The binder covered a largely hydrophobic patch on a DUF1937 domain-containing protein from Phaeobacter. The patch ran from the leucine-rich start of the chain across a helix bearing tryptophans and a tyrosine, with charged residues along its rim.

Target sequence: MLDLQTCALAFPGRPDWVWLRWYWGVTDLLRAGVMLDDVAVRERGRIACLATPYSDFPGGPVLAADYAAEWAGLLSGAGLLPLSPALSAFETGAASAEVGPVSRVAEVVVVPPIEGWRQSAEVWRAVCAGLGAMRPVYLLNGGA

Starting design, a 64-residue minibinder: SSLKEHFRKMLEAMLEELSDEEAREELREMMRYLEEELDEEDEEGMMEHMERMREFAREHMEEL

Folding the sequences together gives this model.
Amino acid sequence: MLDLQTCALAFPGRPDWVWLRWYWGVTDLLRAGVMLDDVAVRERGRIACLATPYSDFPGGPVLAADYAAEWAGLLSGAGLLPLSPALSAFETGAASAEVGPVSRVAEVVVVPPIEGWRQSAEVWRAVCAGLGAMRPVYLLNGGA
Amino acid sequence: SSLKEHFRKMLEAMLEELSDEEAREELREMMRYLEEELDEEDEEGMMEHMERMREFAREHMEEL
């Protein structure tokens, strides 16, 4: 018998945000269009996977890490405990950010509105890992 | 709590958003099939229905 989180099509191998919206958007787990303050109200004190682009970020790894550091500061200021796969990848010189270790300990996933986040493999994998573990995922509201 | 209940919620939510009558009719047929014909124990059938819903969403529904 198929299960909501283990069904093969619950998590397409490549980003499919239309599908994720409808498959997971009817649950209380996936929330889009929210502000960081709204997330903080619900999740203060929790370990957050900070899901940001890295390997395919158009501005390169230095700028990707800079955005990740900025948002880590914002999450921390809001009362979350951010862990950043992108910063870890940058500090170790990795070609891509490994989301698995952070996903195993994170209690929530936060996706800031960084350019290219919809196309990012790291963001997609972190979101899918969070939902597969039945963790809340927040897609922060951002300018177009 | 079942995958069929989840699919039902998805289809109902999509139906509430759509105004195109042809698309709405296709959704209603998917809902009828889900409730009347699809056996939850039939994993192949469940996966096929899910693929149909995914294709429908890609064609008719707006992105996040």

Helices 1 and 3 of the binder laid methionines against the target's Trp19, Trp22 and Tyr23, while its C-terminal tail reached the target's Trp17, Arg21 and Arg118. However believable they seem, all structures and binding effects here were computed, not measured.

## Round 1: Ala13 to Ile

Changing the binder's Ala13 to Ile ranked lower than the starting design, which remained the current lead. Alanine, on helix 1, had rested against the target's Trp22. Isoleucine also reached Val26, and the binder's Arg58 gained a salt bridge to the target's Asp16, so added contacts did not guarantee improvement.

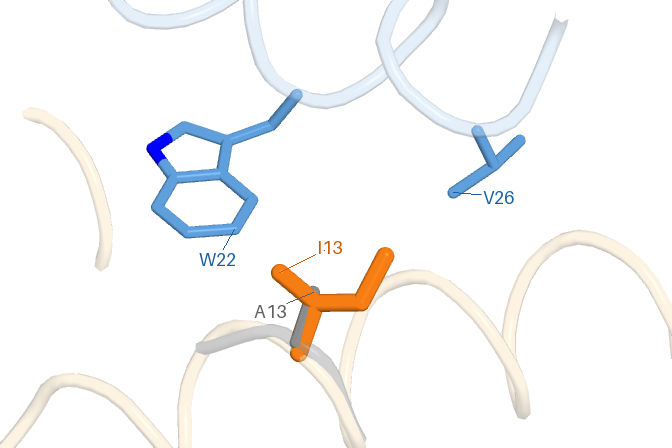
Ala13 to Ile, with the old side chain in gray, the new one in orange, and the target's Trp22 and Val26 in blue. Only one of the repeated predictions is pictured each time, with dashes for its possible hydrogen bonds; the text counts only contacts that most of the models share.

## Round 2: Ala13 to Lys

Ala13 to Lys was also inferior by the score. Long, charged lysine met the same target residues as branched, nonpolar isoleucine, Trp22 and Val26, suggesting that size was their shared problem.

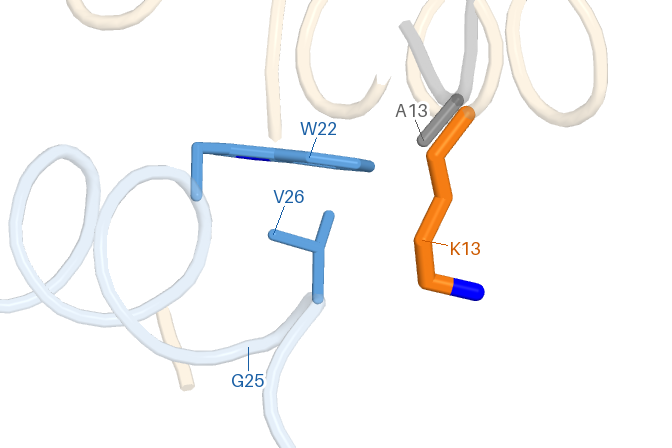
Ala13 to Lys beside the target's Trp22, Gly25 and Val26.

## Round 3: Phe7 to Tyr

With Phe7 to Tyr, on helix 1, the design was predicted to bind more weakly. Phenylalanine had only grazed the target's Tyr23, and tyrosine made no lasting contact. So small a difference left the drop largely unexplained.

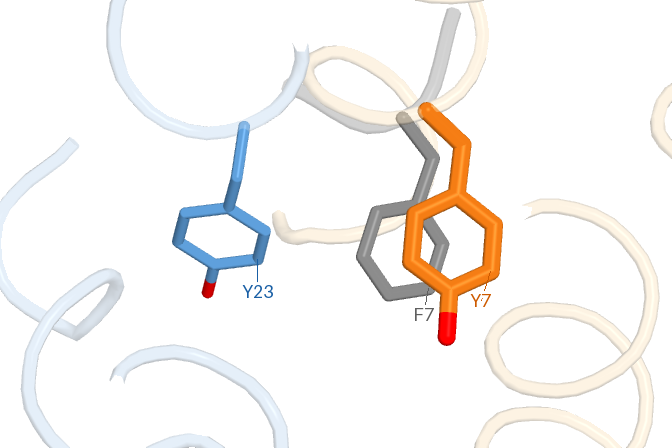
Phe7 to Tyr near the target's Tyr23.

## Round 4: Arg54 to Asn

The substitution Arg54 to Asn, on helix 3, ranked far lower. Arginine had lain against the target's Pro12 and Trp19 and formed a salt bridge with Asp16. The variant could not be placed reliably on the target, perhaps because short, neutral asparagine supplied neither the reach nor the charge.

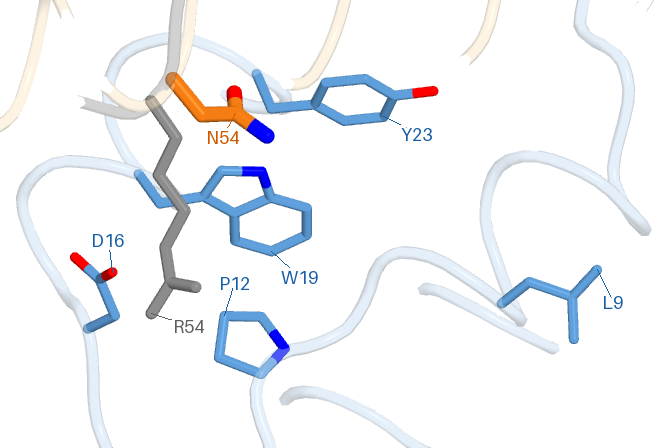
Arg54 to Asn among target residues including Pro12, Asp16 and Trp19.

## Round 5: Met10 to Glu

Much weaker binding was predicted for Met10 to Glu. From helix 1, methionine had nestled among the target's Trp19, Trp22, Tyr23 and Val26. Burying a carboxylate there would probably strip away its water without offering a countercharge, although the variant's placement was too uncertain to confirm this.

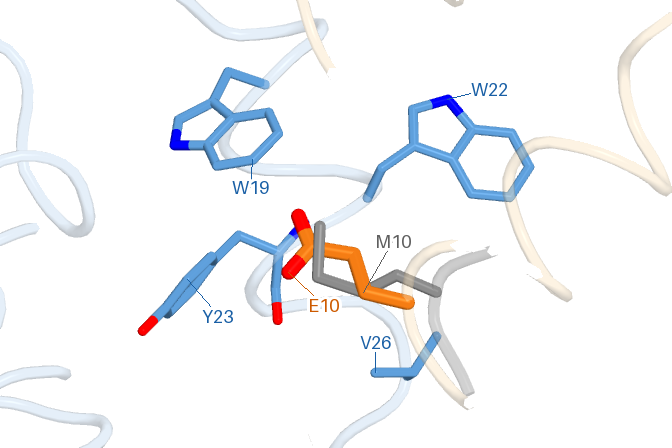
Met10 to Glu, overlaid on the earlier design's pose, with the target's Trp19, Trp22, Tyr23 and Val26.

## Round 6: Arg58 to His

Arg58 to His ranked higher and became the current lead. In the starting design, this helix 3 arginine had merely brushed the target's Val18, whereas histidine formed a hydrogen bond to Asp16. The compact ring plausibly presented a donor to that carboxylate with less flexibility to give up.

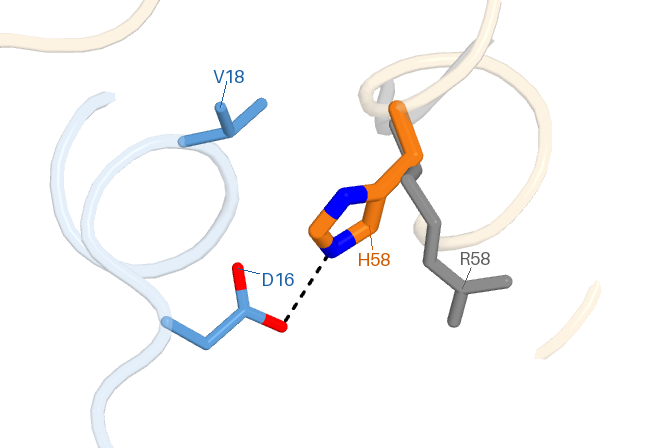
Arg58 to His with the target's Asp16 and Val18.

## Round 7: His58 to Met

His58 to Met was far inferior by the score, so histidine was carried forward. Methionine made only glancing contact with the target's Asp16 and Val18, and its side chain could not donate a hydrogen bond. This supported the idea that the polar link mattered.

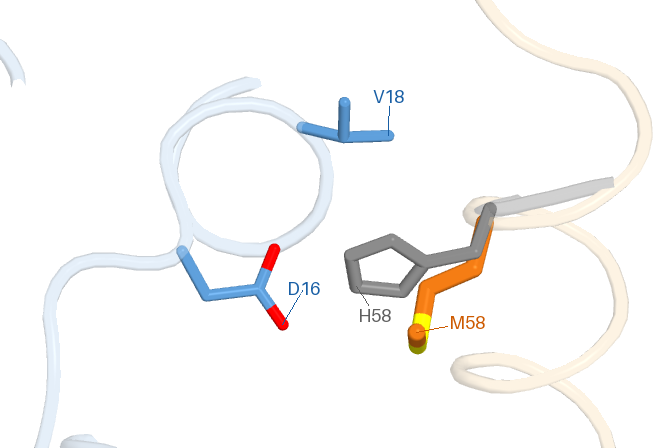
His58 to Met beside the target's Asp16 and Val18.

## Round 8: Met14 to Trp

The design carrying Met14 to Trp ranked lower than the current lead. On helix 1, tryptophan kept methionine's contact with the target's Trp22 and added Trp19. However, the binder's Glu17 lost its salt bridge to the target's Arg21, and its Met47 lost touch with the target's Ala8, hinting that the bulky ring disturbed the surrounding fit.

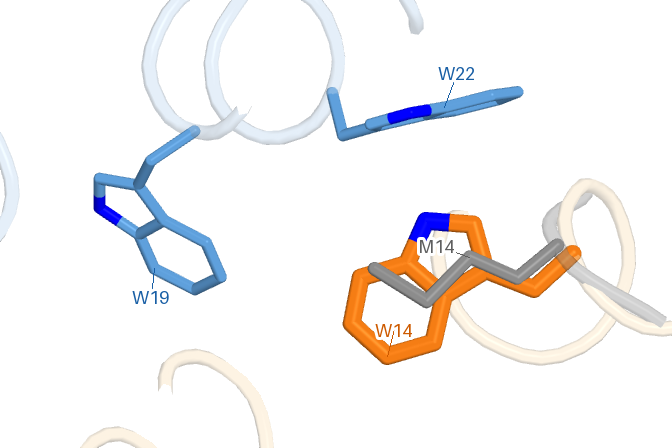
Met14 to Trp with the target's Trp19 and Trp22.

## Round 9: Glu51 to Leu

Glu51 to Leu left the ranking about the same and was not kept. Both side chains leaned from helix 3 onto the target's Leu9. Any benefit from the greasier residue may have been offset elsewhere, since the binder's Arg54 lost its Pro12 contact and Asp16 salt bridge on the target, and its Met47 left the target's Ala8.

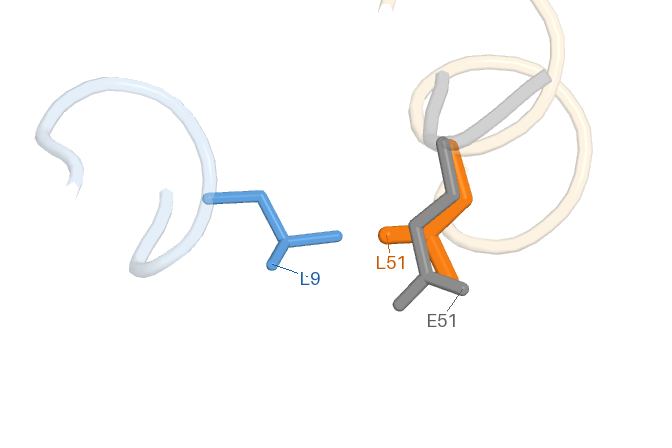
Glu51 to Leu next to the target's Leu9.

## Round 10: Ala57 to Met

Predicted binding hardly changed with Ala57 to Met, and the current lead stood. Alanine, on helix 3, had skimmed the target's Val18 and Trp22, while methionine settled against Trp19 and Trp22. The binder's His58 and Leu64 gained contacts with the target's Val18 and Leu139, respectively, but its Met53 lost Trp19. Packing seemed to have been redistributed without being improved.

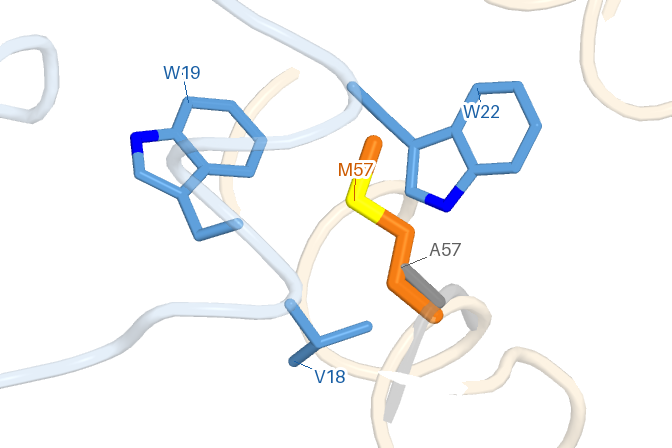
Ala57 to Met with the target's Val18, Trp19 and Trp22.

## Round 11: Leu64 to Glu

Leu64 to Glu, at the tip of the tail, ranked about level with the current lead and was set aside. Leucine had touched the target's Trp17 and Arg21 and made a backbone hydrogen bond to Arg118, while glutamate found no stable partner. The binder's neighbouring residues may have compensated: Glu62 traded its backbone bond to the target's Arg21 for contact with Val18, and Glu63 left Val18 for a salt bridge with Arg21.

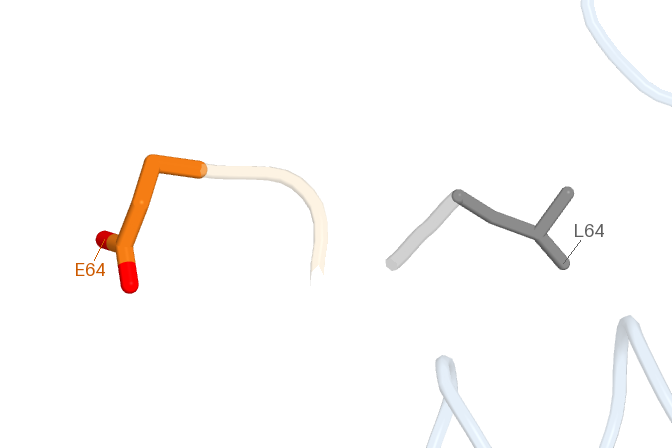
Leu64 to Glu, with the old binder overlaid on the new pose and no target residue near enough to draw.

## Round 12: Met47 to Ala

Trimming Met47 to Ala made little difference by the score, so methionine stayed. From helix 3 it had spanned the target's Leu2, Cys7, Ala8 and Leu9, whereas alanine scarcely reached Leu9. That broad contact apparently contributed less than its extent suggested.

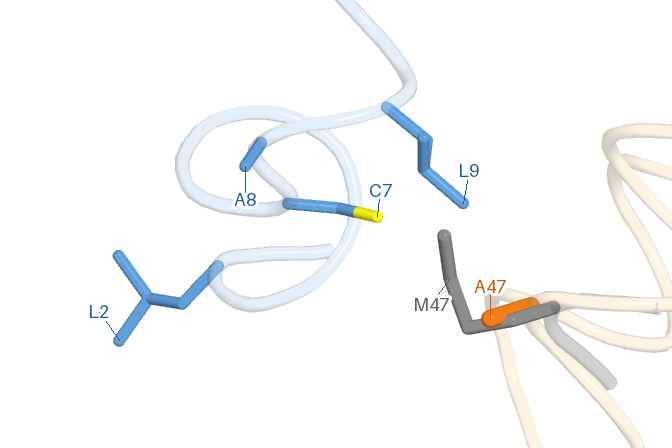
Met47 to Ala facing the target's Leu2, Cys7, Ala8 and Leu9.

## Round 13: Met50 to Arg

The Met50 to Arg variant was predicted to bind far more weakly. This helix 3 methionine had sat among the target's Cys7, Leu9, Trp19 and Tyr23. Arginine kept Cys7 and Trp19 and hydrogen-bonded to the backbone of Ala10, but lost Leu9 and Tyr23, and the binder's Met47 and Glu51 also shed contacts. The new bond probably could not repay the cost of a charge in nonpolar surroundings.

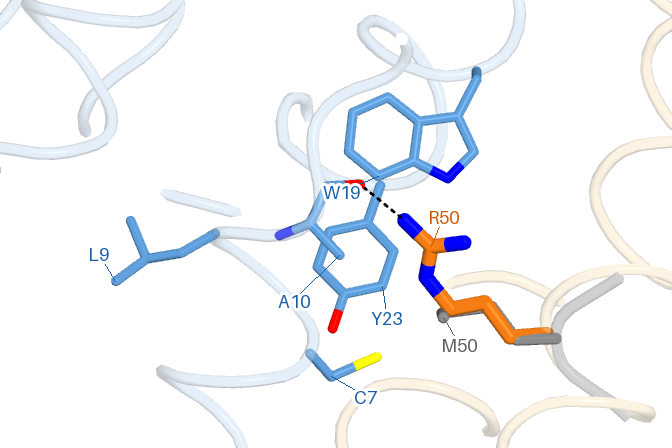
Met50 to Arg among the target's Cys7, Leu9, Ala10, Trp19 and Tyr23.

## Round 14: Leu3 to Phe

Leu3 to Phe proved inferior by the score. At the start of helix 1, leucine had touched the target's Leu2, and phenylalanine extended this to Asp3 and Leu4. The binder's Met47 lost the target's Ala8, but that loss had been tolerated before, so the contacts gave no clear explanation.

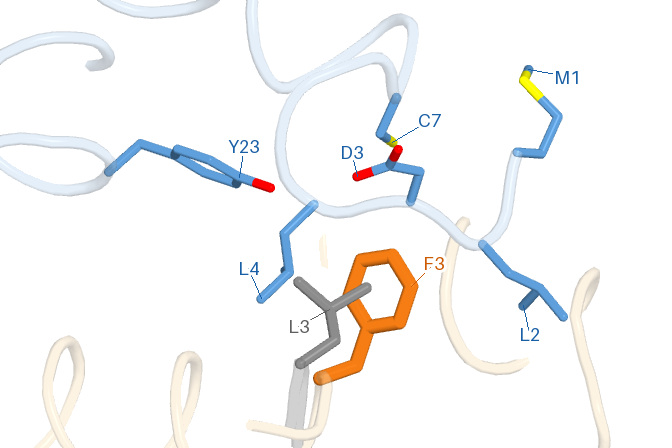
Leu3 to Phe near target residues including Leu2, Asp3 and Leu4.

## Round 15: Ala13 to Tyr

Ala13 to Tyr ranked lower than the current lead. Like isoleucine and lysine, tyrosine added the target's Val26 to alanine's contact with Trp22. Aliphatic, charged and aromatic replacements had all fallen short, suggesting that a small residue let helix 1 sit more comfortably against the target.

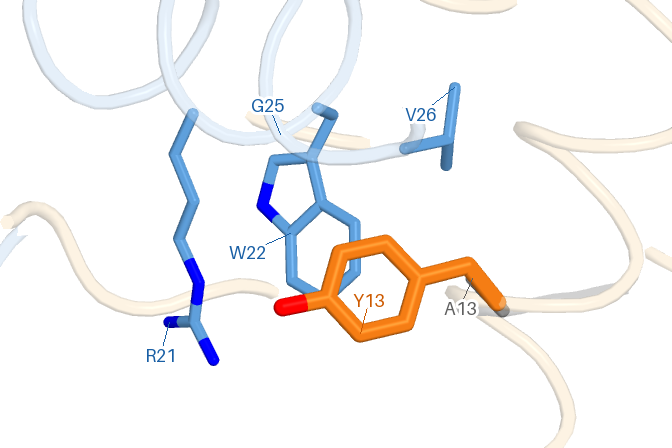
Ala13 to Tyr with the target's Arg21, Trp22, Gly25 and Val26.

## Round 16: Leu64 to Phe

With Leu64 to Phe, the design was predicted to bind more tightly and became the current lead. Phenylalanine preserved leucine's contacts with the target's Trp17, Arg21 and Arg118, and also reached Leu30, Ala32 and Leu139 on the strands. The binder's Glu62 and Glu63 gained backbone hydrogen bonds to the target's Trp22 and Arg21, respectively, although its Met47 and Arg54 lost the target's Ala8 and Pro12. The ring probably anchored the tail in a hydrophobic pocket that leucine had filled poorly, which would also explain why losing leucine had cost so little.

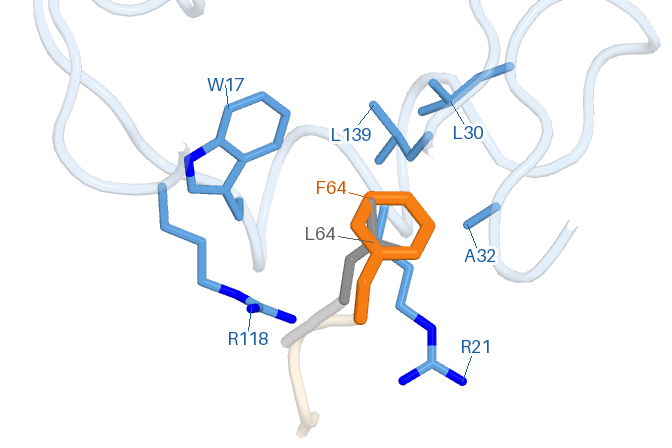
Leu64 to Phe among the target's Trp17, Arg21, Leu30, Ala32, Arg118 and Leu139.

## The resulting design

The best design combined Arg58 to His with Leu64 to Phe. It ranked far higher than the start, and its interface was predicted with confidence.

Final sequence: SSLKEHFRKMLEAMLEELSDEEAREELREMMRYLEEELDEEDEEGMMEHMERMREFAHEHMEEF

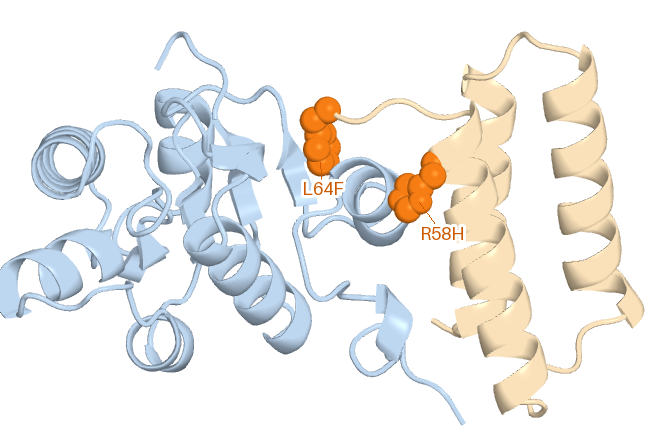
The final complex, with the target in pale blue, the binder in pale orange, and the substituted His58 and Phe64 side chains as orange spheres.

The predictions favored a nonpolar centre, with the binder's Met10 and Met50 against the target's Trp19 and Tyr23. At the rim, they favored a long, positive side chain at binder position 54 and a hydrogen-bonding histidine at 58, both facing the target's Asp16. At position 64, they preferred an aromatic ring able to reach the target's strands. Binder positions 47, 51 and 57 each tolerated the one substitution tried.

The changes to avoid, by these predictions, were introducing charge at binder position 10 or 50, giving up Arg54 or His58, and enlarging Ala13. Bulkier residues at 3, 7 and 14 also ranked lower, so extra size appeared useful only where the target had a suitable pocket to receive it.